Mutations in an antibody Fv modelled against an Erythrobacteraceae GDYXXLXY domain-containing protein

The target is a GDYXXLXY domain-containing protein from Erythrobacteraceae, or possibly one domain of it.

Target sequence: MRRPFALAAALALPLAGLGLSWAAAEYTSRQGTVWHVPITGYDPRDILRGHYVIYTYDWPGLETAARDRQFGDTLCLEGNAPHLTRAFPPQGRPCAAFVTARGGWNDPEGGLASGRLYVAQERATELERRLADPALQGMVRIRVREDGHLTPLDITFRERDGEAAQTTRNER

Starting Fv, numbered sequentially along each chain: VH: EVQLVESGGGLVKPGGSLKLSCAASGFFFLLRAMSWVRQSPEKRLEWVATINGVIGTTYYPDSVKGRFTISRDNAKNTLYLQMSSLRSDDTAIYYCTRIKNGDFVQDYWGQGTILTVSS VL: DIVVTQSPKFMSTSAGDRVSITCKARQDILSWRNWYQQKPGQSPKLLIYRASTRHTGVPDRFTGSGSGTDFTLTISSVQSEDVADYFCQQGSLYTYTFGAGTKLELK

A model of the two together, with the target as the first chain:
């Protein structure tokens, strides 16, 4: 009696530990990595009317890397997360960080060309103002899972590169 | 590298219709907003239409709203301007233009195509 | 009516001179303030965007300045290839208004 229970516990504990380890790893991989992607193509008036923004992703460096409409469903991401330095189509090699389109580039839910975010009513006026400000670059924070699934999270901002030149002039 | 080539201009009677085309190459057309800008014989520049790349939302000034329709074929990298109910004051050079990502400015202009509306 | 106004309409100057072209934008909207150059027989080309940022390949002698409703294009030392029409523009949320233009000539 004592030895059969001890042997069952000795086998069950390592198996349970492996199962929990696997489940924790699976849960962590589904959390993904956050990246900041510049956006364009939005109309800030949509925020005031319907409390949403529809935008186009402005993937850094993509036009240089994919000059004549190199359409793949996958973009490699390069940089130090959350800072995205550039995005480019795979060149026949696996990339460490990537996003994959679902349903094609233009797909409104899973595509890589555009996205949609709903905004809290109390933030609508501030977001409309900042998205319309020429001194600021609108950014979308995206979560990218290990399988390449992209989920937009919210909007943030950074100063534009042209403003760095004027700031260097030290105009106050 | 970047090319925008307009075509379809010509001589049209008042009240007539004409469709302009713009062939784009050398950039990722799908991700770029595009616009049409016209220049009168007096050299005045006037914006006439904008279209978003992915979503396809369109914008027009009151001077052409209801008469002009901007459209795009992203598979063919082609921008269009359908014009109807043409008037003599629509006579101009029509430029296909590309909008700079992240900004509200035309960073590339085609050579233009000439529309003359005359009886 | 609120329009983008541009002055002067004509400018005749000597090579090496400093010249300035001024525009007044509509005050009731947030806007991008841009400048274009159009040489004889050519299409317009972007010079300056966001008031003061030079487009790629634009020489250092072209500078944009101003804030609020007033913005200025300055050419610090006019050269013969600068003979052109110059247009300011106010861009706002996919809509655009151009100034009437300034013709720059050399004496």
């Amino acid at each position: 009696m004592r030895r059969p229970f001890a042997l069952a516990a000795a086998l069950a504990l390592p198996l349970a530990g492996l199962g929990l380890s696997w489940a924790a790893a699976e849960y962590t991989s589904r959390q993904g990595t956050v990246w900041h992607v510049p956006i364009t193509g939005y109309d800030p008036r949509d925020i005031l009317r319907g409390h949403y923004v529809i935008y186009t992703y402005d993937w850094p460096g993509l036009e240089t890397a994919a000059r004549d409409r190199q359409f793949g469903d996958t973009l490699c991401l390069e940089g130090n997360a959350p800072h995205l330095t550039r995005a480019f189509p795979p060149q026949g090699r696996p990339c460490a960080a990537f996003v994959t389109a679902r349903g094609g580039w233009n797909d409104p839910e899973g595509g890589l060309a555009s996205g949609r975010l709903y905004v809290a009513q109390e933030r609508a006026t501030e977001l409309e103002r900042r998205l319309a400000d020429p001194a600021l670059q609108g950014m979308v924070r995206i979560r990218v899972r290990e399988d390449g699934h992209l989920t937009p999270l919210d909007i943030t901002f950074r100063e534009r590169d042209g403003e760095a030149a004027q700031t260097t002039r030290n105009e106050r | 590298e970047v090319q925008l080539v307009e075509s379809g201009g010509g001589l049209v009677k008042p009240g007539g219709s004409l469709k302009l085309s713009c062939a784009a190459s050398g950039f990722f057309f799908l991700l770029r907003a595009m616009s049409w800008v016209r220049q009168s014989p007096e050299k005045r520049l006037e914006w006439v239409a904008t279209i978003n790349g992915v979503i396809g939302t369109t914008y027009y000034p009151d001077s052409v709203k209801g008469r002009f329709t901007i459209s795009r074929d992203n598979a063919k990298n082609t921008l269009y301007l359908q014009m109807s109910s043409l008037r003599s004051d629509d006579t101009a050079i029509y430029y296909c233009t590309r909008i700079k990502n992240g900004d509200f400015v035309q960073d590339y202009w085609g050579q233009g195509t000439i529309l003359t509306v005359s009886s | 009516d609120i329009v983008v106004t541009q002055s002067p309409k004509f400018m005749s100057t000597s090579a090496g001179d400093r010249v300035s072209i001024t525009c007044k934008a509509r005050q009731d909207i947030l806007s991008w303030r841009n400048w274009y150059q159009q040489k004889p027989g050519q299409s317009p080309k972007l010079l300056i965007y966001r008031a003061s940022t030079r487009h790629t390949g634009v020489p250092d002698r072209f500078t944009g300045s101003g804030s609020g409703t007033d913005f200025t294009l300055t050419i610090s030392s006019v050269q013969s290839e600068d003979v052109a029409d110059y247009f300011c523009q106010q861009g706002s949320l996919y809509t655009y208004t151009f100034g009437a233009g300034t013709k720059l000539e050399l004496k």

All structures and effects on binding are a computational model's estimates, not measurements.

The first mutant combines heavy-chain Ile55Val with light-chain Arg50Asn, and in simulations it is predicted to bind far less favorably than the starting design. Originally, Ile55 in CDR-H2 rests against target Ile54, and Arg50 in CDR-L2 lies along target Arg160 despite their like charges. The mutant cannot be placed reliably, so neither shortened side chain can be singled out.

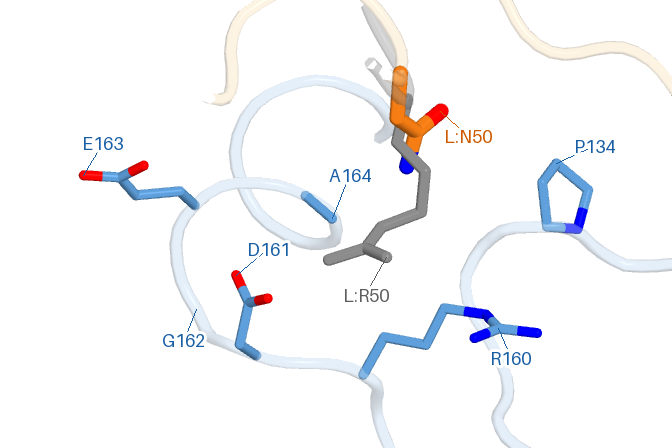
Light-chain Arg50Asn near target Arg160, with the old side chain gray, the new one orange and target residues blue. Throughout, dashed lines are the polar contacts of just the one model drawn; the text follows the consensus of the predictions, so the two can differ.

Heavy-chain Leu31Asp with Ile55Val is predicted to destabilize the complex severely. Asp31 puts a charge where the CDR-H1 leucine met target Ala113, and again no dependable binding arrangement emerges. The shared Ile55Val falls under suspicion, but is not tested alone.

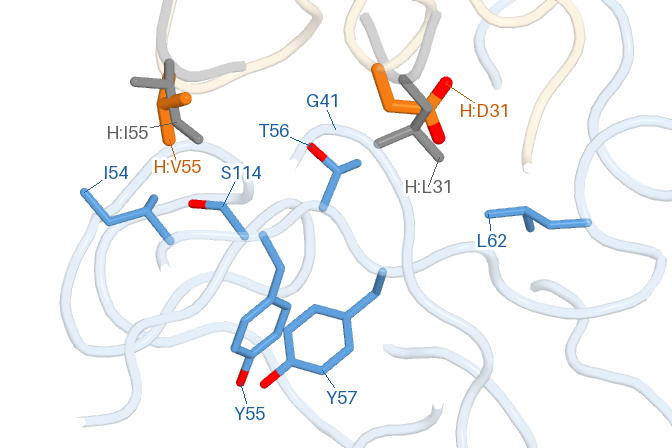
Heavy-chain Ile55Val and Leu31Asp, overlaid on the earlier pose near target Ile54, Thr56 and Leu62.

Light-chain Ser92Tyr appears in the model to boost binding, and this mutant becomes the working design. The CDR-L3 serine has no lasting target contact, while the longer tyrosine just reaches target Glu128. So faint a contact does not clearly explain the gain.

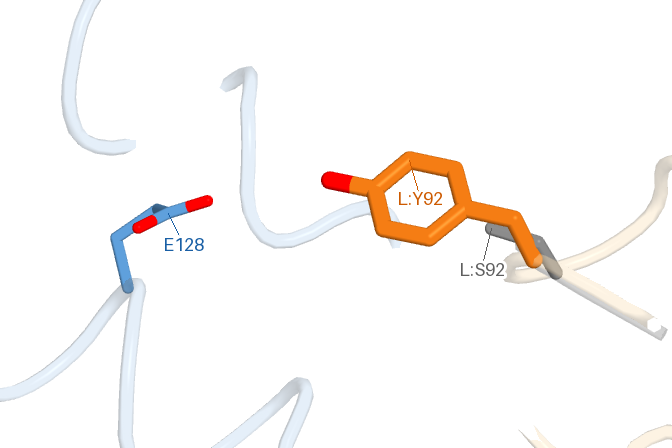
Light-chain Ser92Tyr beside target Glu128.

With heavy-chain Asn101Lys, the hold on the target is expected to loosen. Asn101 in CDR-H3 touches target Thr40 and hydrogen-bonds to target Asp58. Lysine stays against Asp58 and forms a salt bridge with target Glu63, but gives up that hydrogen bond and the Thr40 contact. The backbone of neighboring Gly102 also releases Thr40, and here the new charge pair apparently fails to compensate.

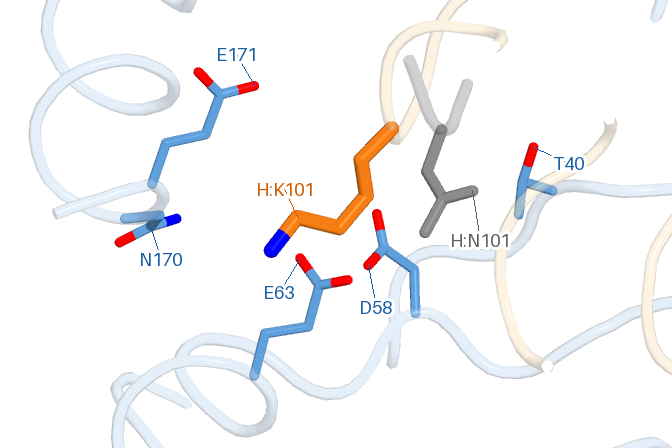
Heavy-chain Asn101Lys among target Thr40, Asp58 and Glu63.

The mutant pairing heavy-chain Leu30Tyr with light-chain Leu93Phe is predicted to bind more favorably than the working design, and replaces it. Tyr30 in CDR-H1 settles against target Trp105, which leucine only grazed. Phe93 in CDR-L3 keeps leucine's contact with target Pro44, adds target Tyr42 and Ala132, and hydrogen-bonds through its backbone to target Arg45. Light-chain Tyr92 now engages Arg45 too. Both rings plausibly cover more nonpolar surface, though their contributions cannot be separated.

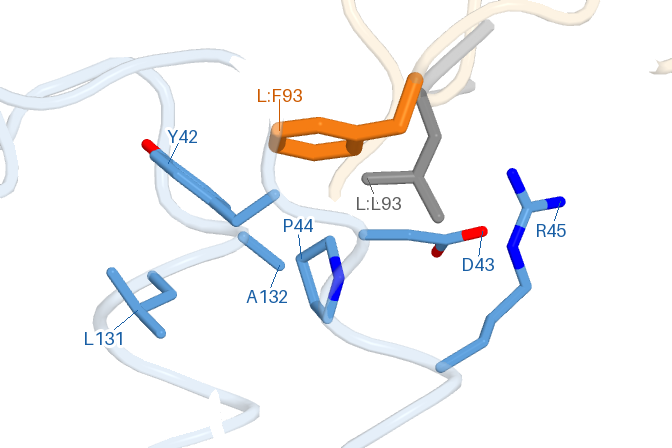
Light-chain Leu93Phe with target Tyr42, Pro44, Arg45 and Ala132.

Heavy-chain Phe104Ile is computed to destabilize the complex. The CDR-H3 phenylalanine leans on target Tyr42, whereas the smaller, branched isoleucine finds no steady partner. Light-chain Tyr92 also loses its backbone hydrogen bond to target Arg45 and its contact with target Ala132. These losses, with nothing in return, may explain the decline.

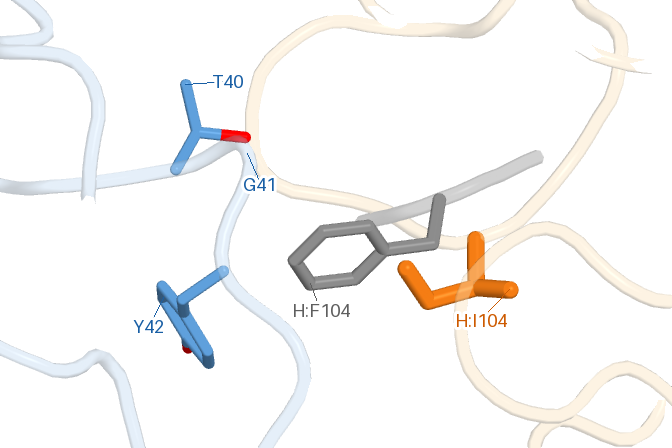
Heavy-chain Phe104Ile near target Gly41 and Tyr42.

Light-chain Phe93Tyr appears to compromise predicted binding severely. Tyrosine retains target Pro44 and Ala132 and gains a hydrogen bond to target Glu128, but loses target Tyr42. The backbones of light-chain residues 92 and 93 both release target Arg45. Accommodating the hydroxyl probably displaces the ring and its loop, costing more than the new bond returns.

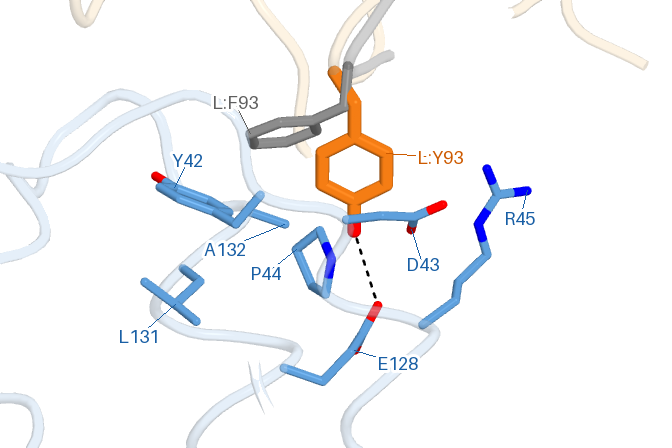
Light-chain Phe93Tyr with target Tyr42, Pro44, Glu128 and Ala132.

When heavy-chain Asn101Lys, Asp103Tyr and Phe104His are present together, the hold is predicted to tighten, and all three are carried forward. Lys101 now forms salt bridges with both target Asp58 and Glu63, while heavy-chain Arg32 gives up Glu63. Tyr103 lies against target Arg160 in place of aspartate's salt bridge. His104 has no stable contact, so phenylalanine's contact with target Tyr42 is dispensable here. Since Asn101Lys alone is unfavorable, any benefit from the lysine seems to depend on its CDR-H3 neighbors.

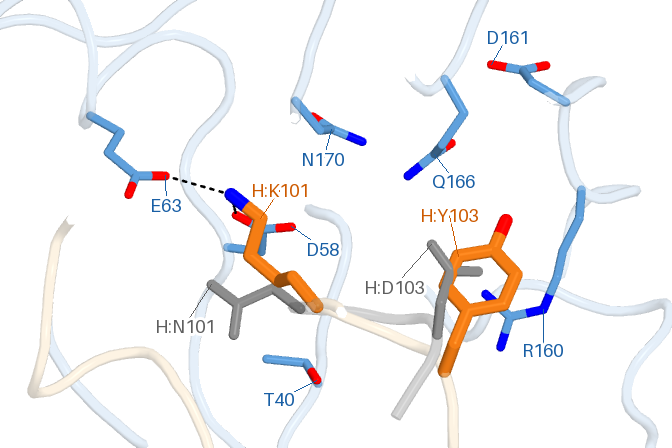
Heavy-chain Asn101Lys and Asp103Tyr with target Asp58, Glu63 and Arg160.

A mutant with heavy-chain Gly26Asp and Val54Lys plus light-chain Phe93Thr is computed to bind far less favorably than the working design. Gly26 has no regular contact, Val54 meets target Ala113, and Phe93 sits among target Tyr42, Pro44 and Ala132. Making these nonpolar contact residues charged or small and polar is a plausible cause, but the mutant's placement is too uncertain to tell.

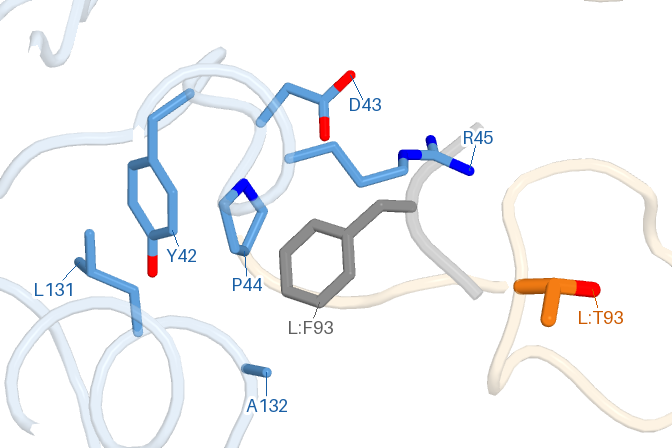
Light-chain Phe93Thr, overlaid on the earlier pose near target Tyr42, Pro44 and Ala132.

Heavy-chain Tyr30Ile, Lys101Asn and Tyr103Asp together destabilize the modelled complex. The reversions restore the Asn101 hydrogen bond to target Asp58 and the Asp103 salt bridge to target Arg160, but remove the lysine's salt bridges. Ile30 merely brushes target Asn106, whereas tyrosine both touched and hydrogen-bonded to target Trp105. Either region could account for the decline.

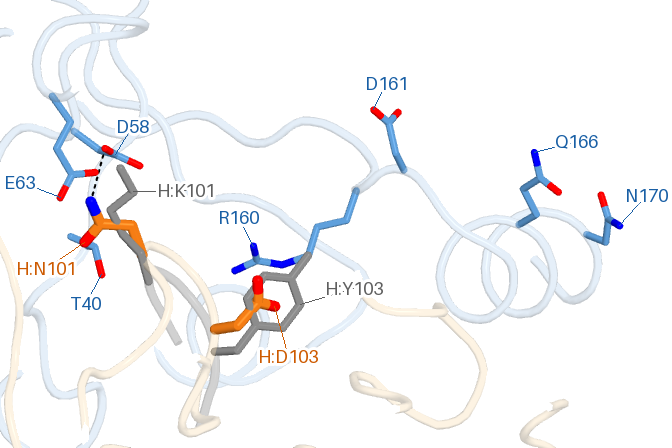
Heavy-chain Lys101Asn and Tyr103Asp with target Asp58, Glu63 and Arg160.

According to the model, light-chain Tyr94Arg appears to compromise binding greatly. This CDR-L3 tyrosine lies along target Gly41, Tyr42 and Asp43, hydrogen-bonding to the backbone of the first two. Arginine keeps the Tyr42 bond and adds a salt bridge to Asp43, but leaves Gly41, and the Fv shifts on the target. The loop seems to suit a flat, rigid ring better than a flexible charge.

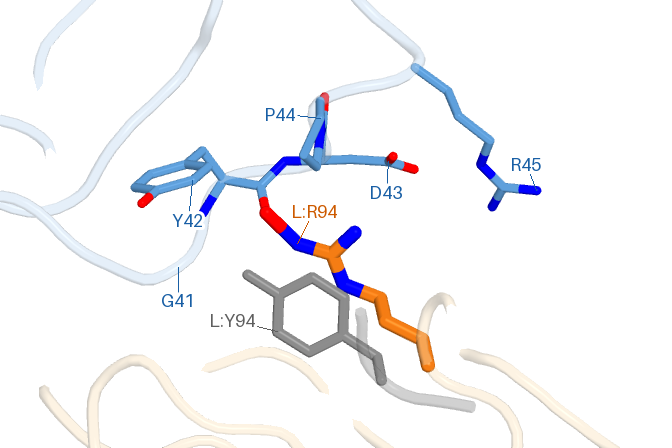
Light-chain Tyr94Arg along target Gly41, Tyr42 and Asp43.

With heavy-chain Phe28Tyr and Leu31Phe plus light-chain Thr53Asn, the predicted grip stays about the same, and the working design is kept. Phe28 in CDR-H1 contacts target Leu62, Glu63 and Ala66, while Tyr28 meets Glu63 and target Phe71. Phe31 lies against Leu62, Glu63 and Phe71, where leucine had only glancing contacts. Asn53 in CDR-L2 loses threonine's contact with target Glu163. Gains and losses may cancel.

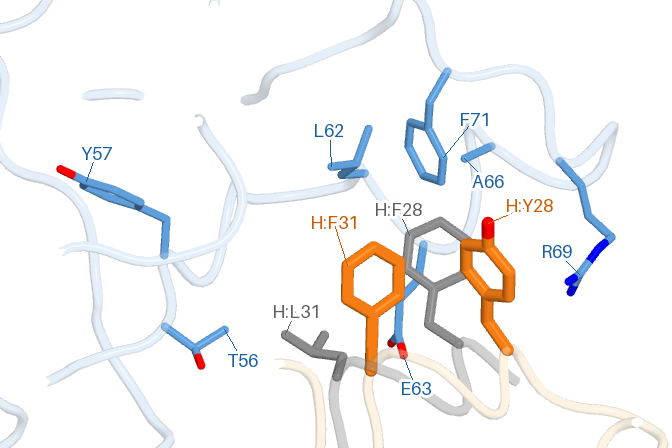
Heavy-chain Phe28Tyr and Leu31Phe near target Leu62, Glu63 and Phe71.

In simulations, the heavy-chain Phe28Lys and Tyr103Phe mutant is predicted to bind much less favorably than the working design. Lys28 trades the ring's contacts with the target helix for a hydrogen bond to the backbone of Ala66, while Phe103 still lies against target Arg160. The Fv moves, and light-chain Tyr94 loses target Tyr42 and Asp43. Removing the ring at 28 is the likelier cause, though it is not isolated.

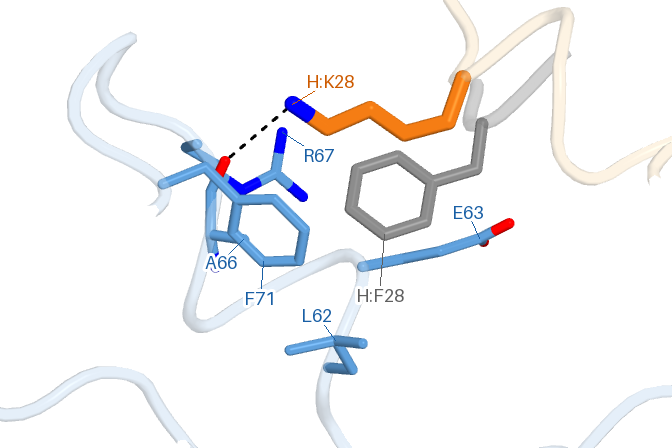
Heavy-chain Phe28Lys beside target Leu62, Glu63 and Ala66.

Heavy-chain Tyr59Thr is predicted to destabilize the complex. The CDR-H2 tyrosine hydrogen-bonds to target Asp43, which threonine is presumably too short to reach. Heavy-chain Ile55 and light-chain Tyr94 also lose their contacts with target Gly41 and Asp43, respectively, suggesting that Tyr59 helps seat the Fv on this loop.

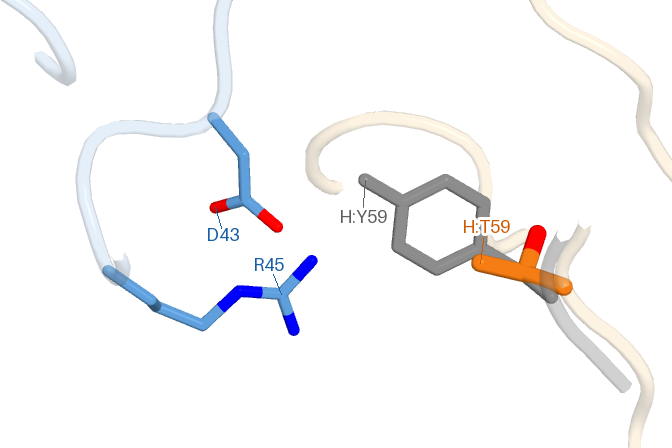
Heavy-chain Tyr59Thr near target Asp43 and Arg45.

Heavy-chain Gly26Ser, Val54Tyr and Tyr59Glu together appear to compromise computed binding badly. Ser26 stays clear of the target. Tyr54 adds target Thr56 and Trp105 to valine's Ala113 contact, but Glu59 replaces the hydrogen bond to target Asp43 with a nearby like charge. The Fv shifts, and heavy-chain Ile55 leaves target Gly41 and Ile54. Repulsion at 59, bulk at 54 or both may be responsible.

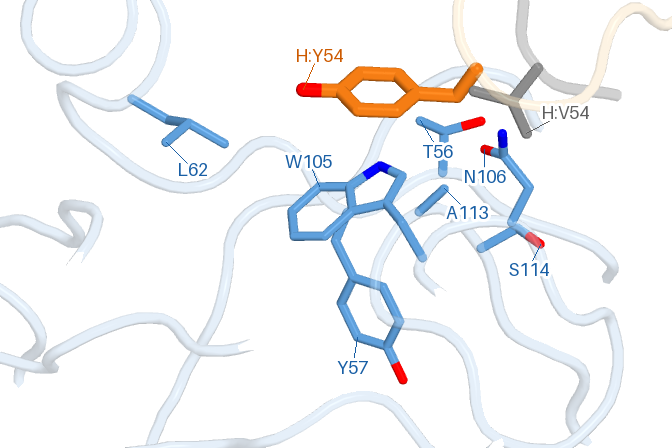
Heavy-chain Val54Tyr among target Thr56, Trp105 and Ala113.

With heavy-chain Tyr30Val and Asn52Ser plus light-chain Tyr94Leu, the hold is expected to loosen sharply. Val30 loses target Trp105, Ser52 in CDR-H2 only skims target Gly41 instead of hydrogen-bonding to its backbone, and Leu94 no longer engages the Gly41 to Asp43 loop. Heavy-chain Tyr59 releases target Asp43 as well. Each smaller side chain forfeits hydrogen bonding, so the cost may be shared.

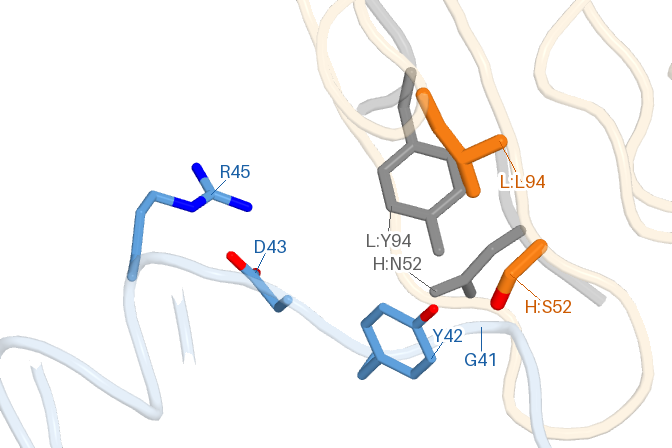
Light-chain Tyr94Leu and heavy-chain Asn52Ser near target Gly41, Tyr42 and Asp43.

The light-chain Arg54Asn mutant is computed to bind about as favorably as the working design, and is not adopted. The CDR-L2 arginine is only fleetingly near target Glu163, and asparagine makes no steady contact, consistent with a peripheral position.

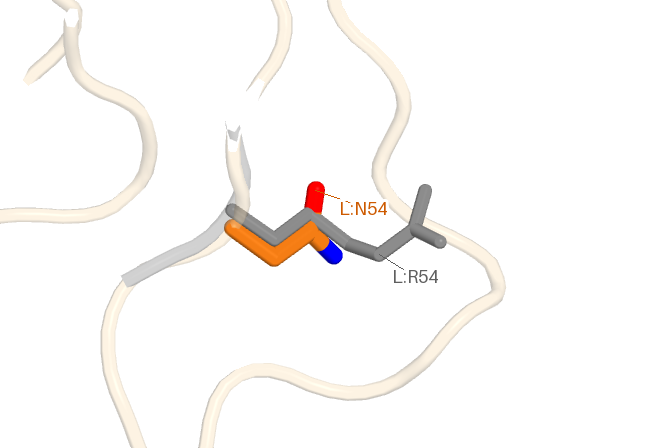
Light-chain Arg54Asn, with no target residue close enough to draw.

The best design overall carries heavy-chain Leu30Tyr, Asn101Lys, Asp103Tyr and Phe104His with light-chain Ser92Tyr and Leu93Phe. It is predicted to bind far better than the starting design, with a confidently modelled interface.

Final Fv: VH: EVQLVESGGGLVKPGGSLKLSCAASGFFFYLRAMSWVRQSPEKRLEWVATINGVIGTTYYPDSVKGRFTISRDNAKNTLYLQMSSLRSDDTAIYYCTRIKKGYHVQDYWGQGTILTVSS VL: DIVVTQSPKFMSTSAGDRVSITCKARQDILSWRNWYQQKPGQSPKLLIYRASTRHTGVPDRFTGSGSGTDFTLTISSVQSEDVADYFCQQGYFYTYTFGAGTKLELK

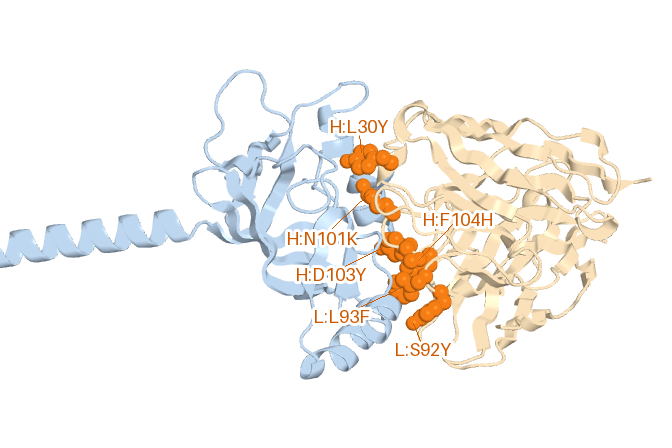
The final complex, with the target pale blue, the Fv pale orange and side chains that differ from the start as orange spheres.

The predictions favor a binder anchored on the target loop from Gly41 to Arg45. Single mutations support light-chain Tyr94 along its backbone, light-chain Phe93 without a hydroxyl against Tyr42 and Pro44, heavy-chain Tyr59 reaching Asp43, and tyrosine at light-chain 92, which ends up beside Arg45. Combined mutations, less conclusively, favor keeping heavy-chain Asn52 as a hydrogen-bond partner for this loop and nonpolar Val54 and Ile55 against target Ala113 and Ile54. They also favor rings at heavy-chain 28 and 30, facing the target's Leu62 helix and Trp105. Heavy-chain Lys101 suits target Asp58 and Glu63, but is favored only alongside His104 and Tyr103, the latter lying against target Arg160.

The predictions discourage shrinking the anchoring rings or placing an acid beside target Asp43. Above all, they discourage trading a well-seated side chain for a new hydrogen bond or salt bridge at the expense of neighboring contacts.